# Mutational analysis of a nanobody against a Bradyrhizobium response regulatory domain

The target was a response regulatory domain-containing protein from Bradyrhizobium. The site comprised a helical surface of hydrophobic and charged residues, together with a neighbouring loop and a strand residue.

Target sequence: MADGLSVFLVEDEALIRMMIADMVEELGHHVVAEADNVRDASAFAMTAQYDLAILDINLMGVYVDPVADLIERRGKPFLFATGYGPELLPSLLRRRPILRKPIAMDQLKAMIDSMFPERSAKVPS

The starting binder was a 115-residue nanobody (VHH): QLQLVESGGGLVQAGGSMRLSCAASRNIDLYVLGWHRQAPGKQRELVAKISIKRAEYADSVKGRFTISRDNTKNTVYLQMNSLKVEDTAVYYCAALHSLTMRTYWGQGTQVTVSS

Residues are numbered sequentially along each chain, without an antibody numbering scheme. All structures and effects described here were computed, and none was confirmed by experiment.

In the starting model, binder Val32, Leu96, Ser98 and Met101 covered a hydrophobic patch formed by target Leu15, Ile16, Met18 and Met19. In CDR2, binder Lys53 and Arg54 formed salt bridges with target Glu26 and Asp22, respectively. Each mutant was made from, and compared with, the best design so far, termed the reference.

## Val32Ile

Val32Ile in the binder was predicted to weaken binding greatly. In CDR1, Val32 had rested against target Leu15, Met18 and Met19, whereas the mutant could not be placed reliably on the target. The extra methyl group may have been hard to accommodate in this particular background. The starting design remained the reference.

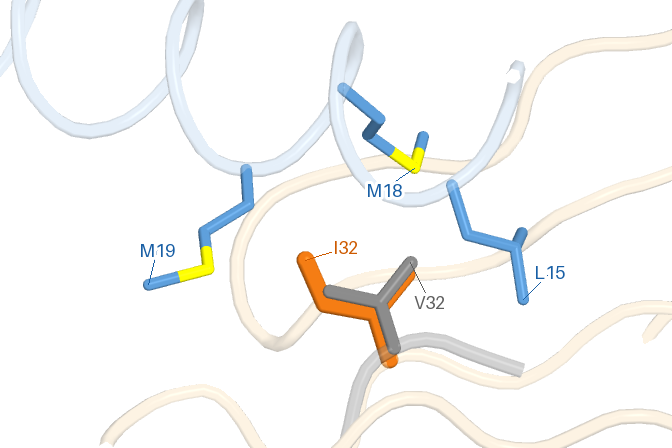
Binder Val32Ile is shown with the old side chain in gray, the new one in orange, and target Leu15, Met18 and Met19 in blue. Only one of the repeated predictions is pictured each time, with dashes for its possible hydrogen bonds; the discussion ignores those that don't recur across predictions.

## Ser98Val

Ser98Val made the nanobody bind far worse in the prediction. Ser98, in CDR3, had lain against target Met19. Valine might seem a suitable partner for methionine, but no dependable complex emerged to show what had changed, and the mutation was dropped.

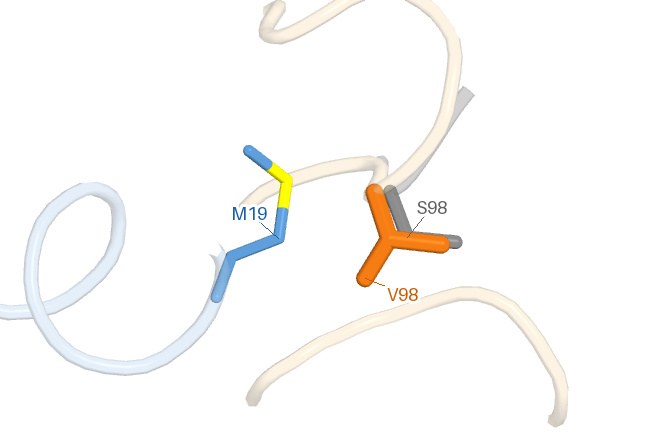
The Ser98Val mutant is overlaid on the reference pose beside target Met19.

## Lys49Tyr

Within the binder, Lys49Tyr sharply decreased predicted affinity. Although close to the like-charged target Arg17, this CDR2 lysine had contacted target Ala14, Leu15 and Met18 and donated a hydrogen bond to the Ala14 backbone. The mutant had no well-defined binding mode, perhaps because a rigid ring could not reproduce those interactions. Lysine was retained.

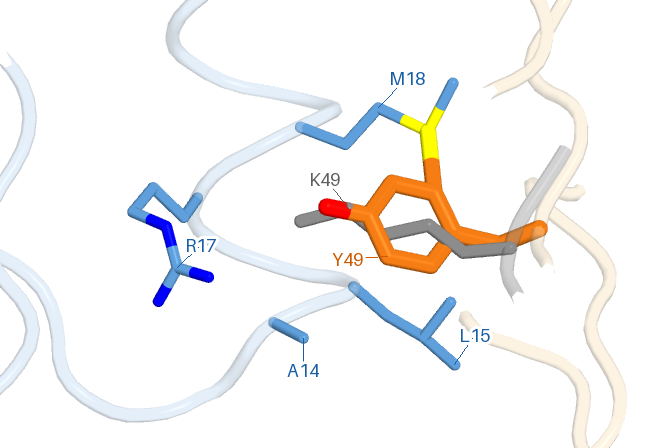
Binder Lys49Tyr is shown with target Ala14, Leu15, Arg17 and Met18.

## Ser98Leu + Met101Trp

The affinity of Ser98Leu + Met101Trp was estimated to be far below that of the reference. Binder Ser98 had met target Met19, while binder Met101 had spanned target Ile16, Met19, Lys101, Pro102 and Ile103. The mutant's placement was uncertain, and it was discarded. Two larger side chains may have crowded CDR3, although their effects could not be separated.

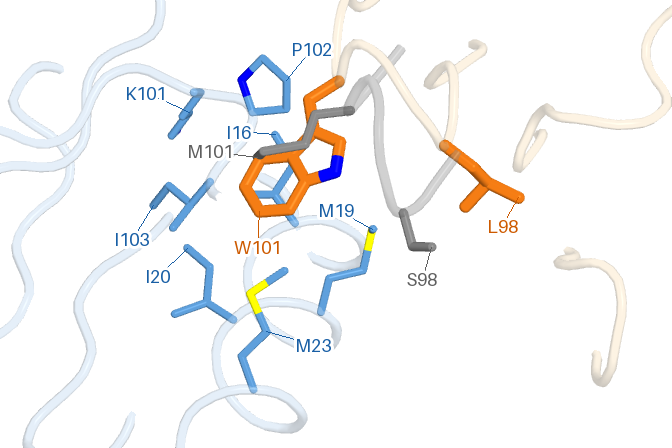
Binder Ser98Leu + Met101Trp is shown with target residues including Ile16, Met19, Pro102 and Ile103.

## Met101Gln

With Met101Gln, the binder was predicted to bind more tightly. Glutamine kept the contacts with target Met19 and Pro102, lost those with Ile16 and Lys101, and formed a hydrogen bond to the backbone of target Ile103. Binder Ser98 also eased away from target Met19. Satisfying a polar backbone group in the loop plausibly outweighed the lost packing. This mutant became the reference.

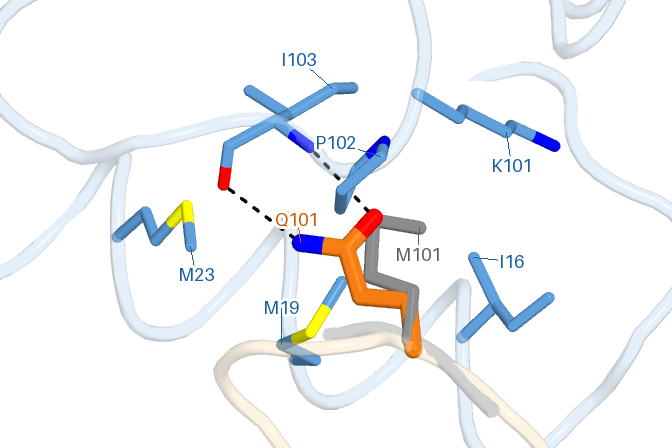
Binder Met101Gln is shown with target Ile16, Met19, Met23, Lys101, Pro102 and Ile103.

## Val32Ile with Gln101 present

On the new reference, Val32Ile left predicted binding about as it was. Valine here contacted target Leu15 and Met18, and isoleucine extended to Met19 without evident benefit, so it was not adopted. The contrast with its earlier large penalty suggested that Gln101 had made the interface more tolerant.

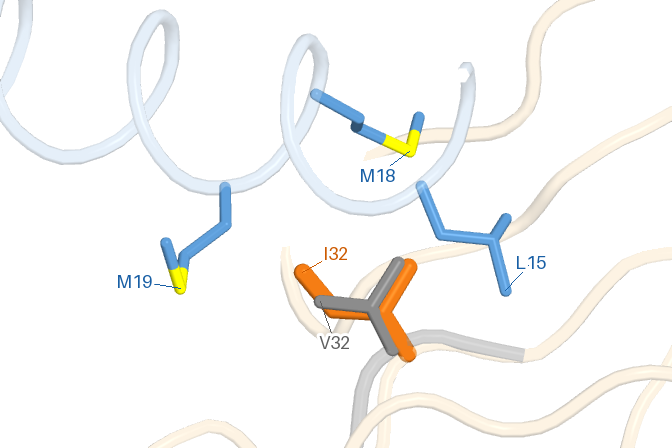
Binder Val32Ile is shown against target Leu15, Met18 and Met19.

## Ser98Asp

Ser98Asp was predicted to make the nanobody bind worse. Both side chains only grazed target Met19, so the contacts did not explain the loss. One possibility was the cost of holding an unpaired charge beside a hydrophobic surface. Serine was kept.

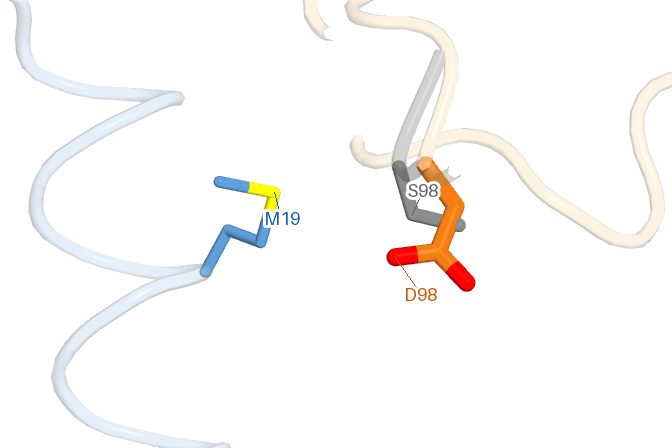
Binder Ser98Asp is shown beside target Met19.

## Leu30Asn + Ala55Ser

Together, Leu30Asn + Ala55Ser increased the binder's modelled affinity. Position 30 in CDR1 had no persistent target contact before or after, and position 55 in CDR2 remained at the very edge of target Met18. The contacts thus offered no explanation, and neither polar substitution could be credited alone. Both joined Gln101 in the reference.

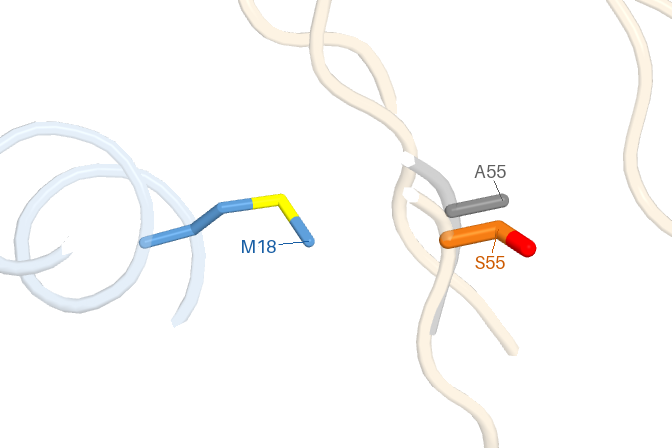
Binder Ala55Ser is shown beside target Met18.

## Gly34Phe

Gly34Phe greatly weakened computed binding and was rejected. Binder Gly34 had only brushed target Leu15, and the mutant yielded no reliable arrangement of the two proteins. A position previously without a side chain probably lacked room for an aromatic ring.

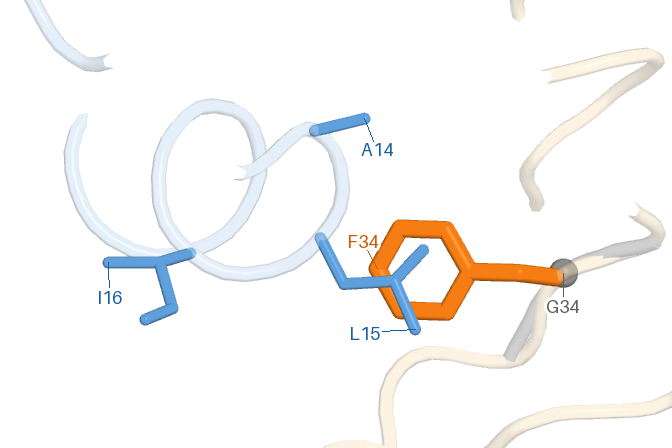
The Gly34Phe mutant is overlaid on the reference pose with target Ala14, Leu15 and Ile16.

## Gln101Asn

Gln101Asn made the nanobody bind worse in the model. Asparagine preserved the hydrogen bond to the target Ile103 backbone and the contacts with target Met19 and Pro102, but no longer packed against Ile103. Glutamine, longer by one methylene group, appeared to allow bonding and packing at once, and it stayed.

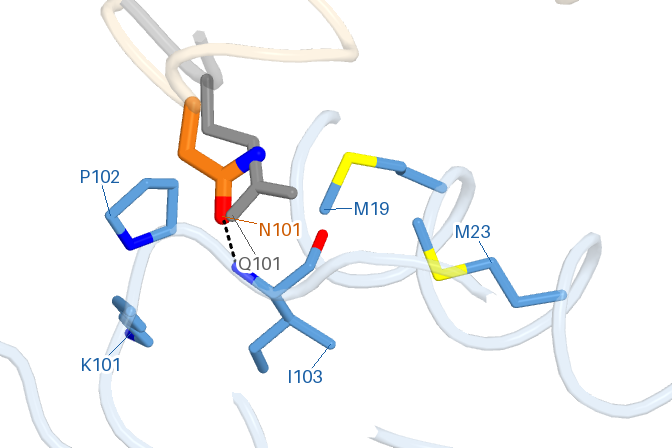
Binder Gln101Asn is shown with target Met19, Met23, Lys101, Pro102 and Ile103.

## Ala94Leu

Within the binder, Ala94Leu decreased the expected affinity. Alanine, at the base of CDR3, had scarcely reached target Leu15, whereas leucine packed against it. The added hydrophobic contact did not account for the loss, which may have reflected crowding of neighbouring side chains. The reference was unchanged.

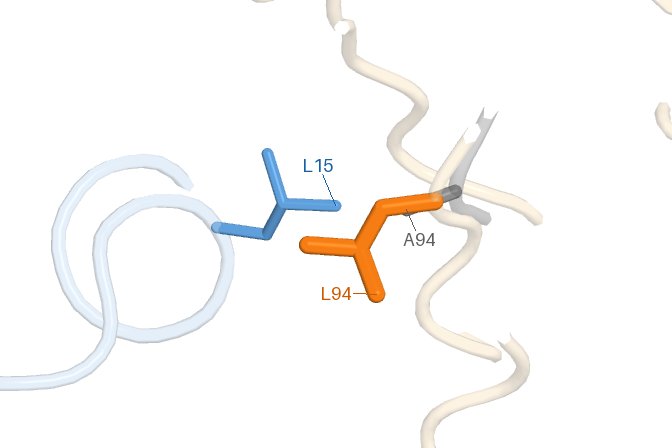
Binder Ala94Leu is shown beside target Leu15.

## Val32Ile + Ser98Phe

The affinity of Val32Ile + Ser98Phe was estimated to be much lower than that of the reference. Binder Ile32 contacted target Leu15, Met18 and Met19, as valine did in this reference. Binder Phe98 lay against target Met19, where serine had only skimmed Met19 and Met23. The bulky ring was the likelier cause, since Ile32 had been tolerated alongside Gln101, but this mutant did not isolate it. Neither mutation was kept.

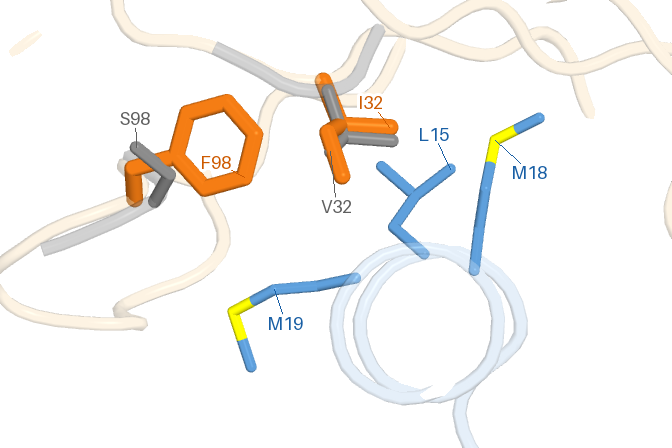
Binder Val32Ile + Ser98Phe is shown with target Leu15, Met18 and Met19.

## Leu99Asp

With Leu99Asp, the nanobody was predicted to bind much like the reference. Either residue at this CDR3 position made only glancing contact with target Pro102, which probably explained why a charge was tolerated. The mutation was not carried forward.

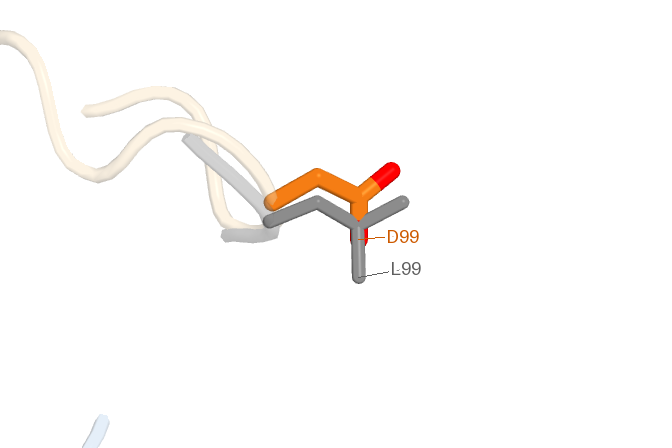
Binder Leu99Asp is shown, with no target residue close enough to be drawn.

## Val32Ile + Ser98Val

Val32Ile + Ser98Val left predicted binding essentially unchanged, and the reference stood. Binder Ile32 maintained the contacts with target Leu15, Met18 and Met19, while Val98 lightly touched Met19. Each mutation had been very damaging in the starting design, so their effects evidently depended on the surrounding sequence. This mutant also differed from Val32Ile + Ser98Phe only at position 98, implicating phenylalanine in that pair's loss.

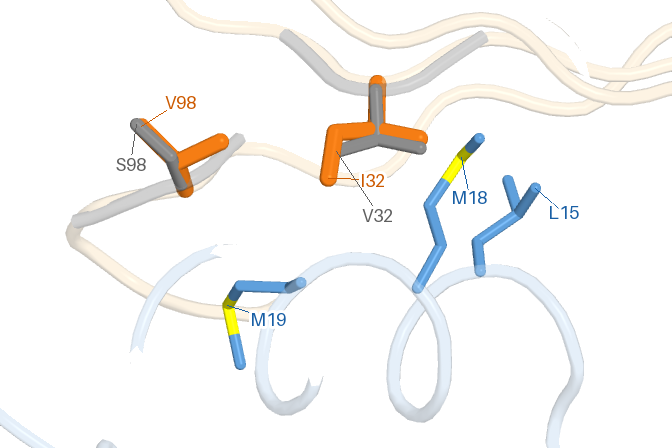
Binder Val32Ile + Ser98Val is shown with target Leu15, Met18 and Met19.

## Ile52Gln

Ile52Gln made no appreciable difference to modelled binding. Although its CDR2 neighbours Ser51 and Lys53 engaged the target, neither isoleucine nor glutamine did so consistently, so there was presumably little to gain or lose. Isoleucine remained.

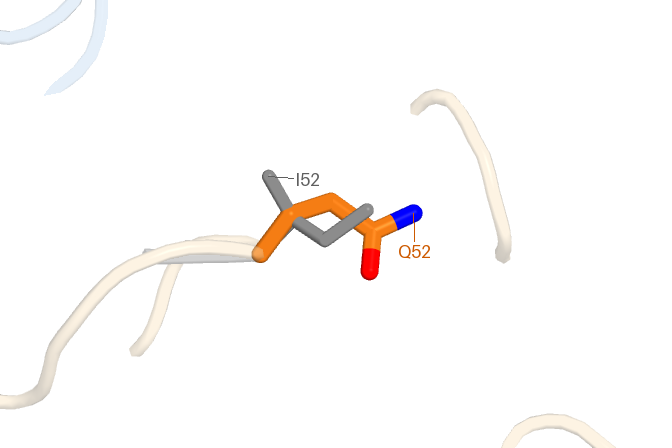
Binder Ile52Gln is shown, with no target residue near enough to appear.

## Leu99Ser

Within the binder, Leu99Ser did not noticeably alter predicted affinity and was not adopted. Serine, like leucine, hardly reached target Pro102. Together with the aspartate mutant, this suggested that the side chain at position 99 contributed little.

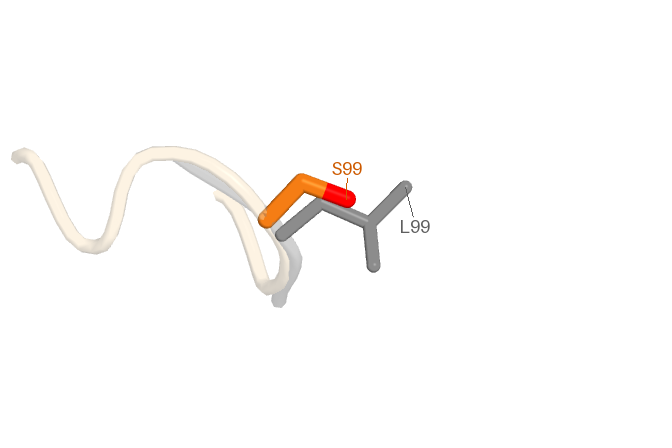
Binder Leu99Ser is shown, with no target residue within drawing range.

## Arg54Tyr

The Arg54Tyr mutant's affinity was estimated to be far lower than that of the reference. In CDR2, Arg54 had lain along target Met18 and formed a salt bridge with target Asp22. With tyrosine, no convincing complex was obtained. A neutral ring could offer packing but could not replace the charge pair, which was a likely reason for the loss. Arginine was retained.

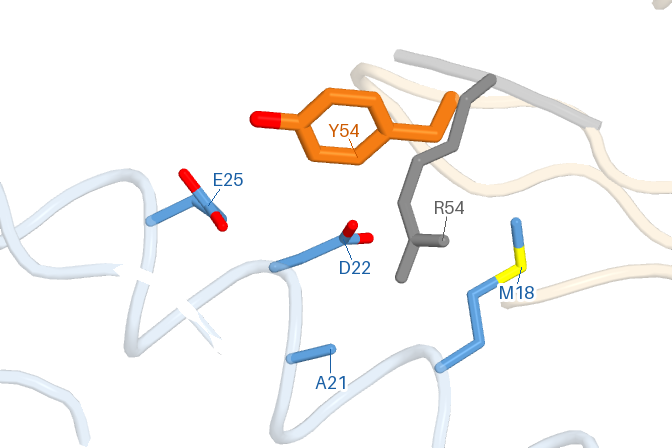
Binder Arg54Tyr is shown with target Met18, Ala21, Asp22 and Glu25.

## Leu30Asn + Ala55Ser + Met101Gln and the preferences of the site

The best design overall carried Leu30Asn + Ala55Ser + Met101Gln. It was predicted to bind better than the starting nanobody, and its interface was modelled with moderate confidence.

Final sequence: QLQLVESGGGLVQAGGSMRLSCAASRNIDNYVLGWHRQAPGKQRELVAKISIKRSEYADSVKGRFTISRDNTKNTVYLQMNSLKVEDTAVYYCAALHSLTQRTYWGQGTQVTVSS

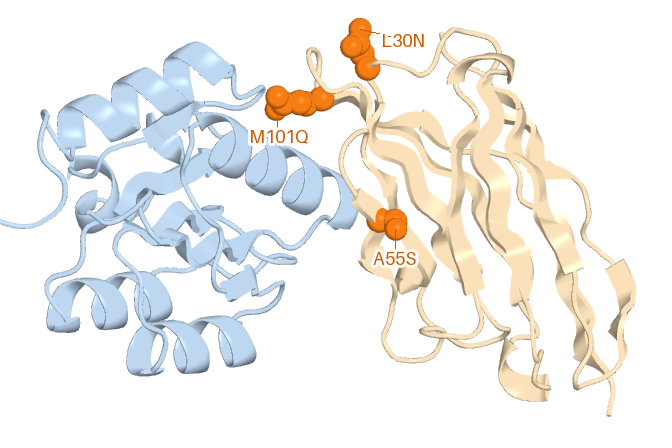
The final complex is shown with the target in pale blue, the binder in pale orange, and the side chains that differ from the start as orange spheres.

The predictions favored a compact hydrophobic centre bordered by well-placed polar groups. Binder Val32 and Leu96 covered target Leu15, Ile16, Met18 and Met19, and framework Leu46 met target Ala14. In CDR2, long basic side chains combined packing with polar bonds, Lys49 to the target Ala14 backbone and Arg54 to target Asp22. Binder Ser51 and Lys53 added bonds to target Asp22 and Glu26, although they, like Leu46 and Leu96, were never varied. At binder position 101, the preferred residue was glutamine, whose amide reached the target Ile103 backbone while its chain packed against the loop.

The predictions disfavored tyrosine at binder positions 49 and 54, bulky replacements for Gly34 and Ala94, and aspartate or phenylalanine at position 98. Ile32 and Val98 were tolerated only in later backgrounds and brought no gain, leaving Val32 and Ser98 the safer choices. Positions 52 and 99 accepted the polar residues tried, while Asn30 and Ser55 were favored as a pair despite making little or no contact with the target.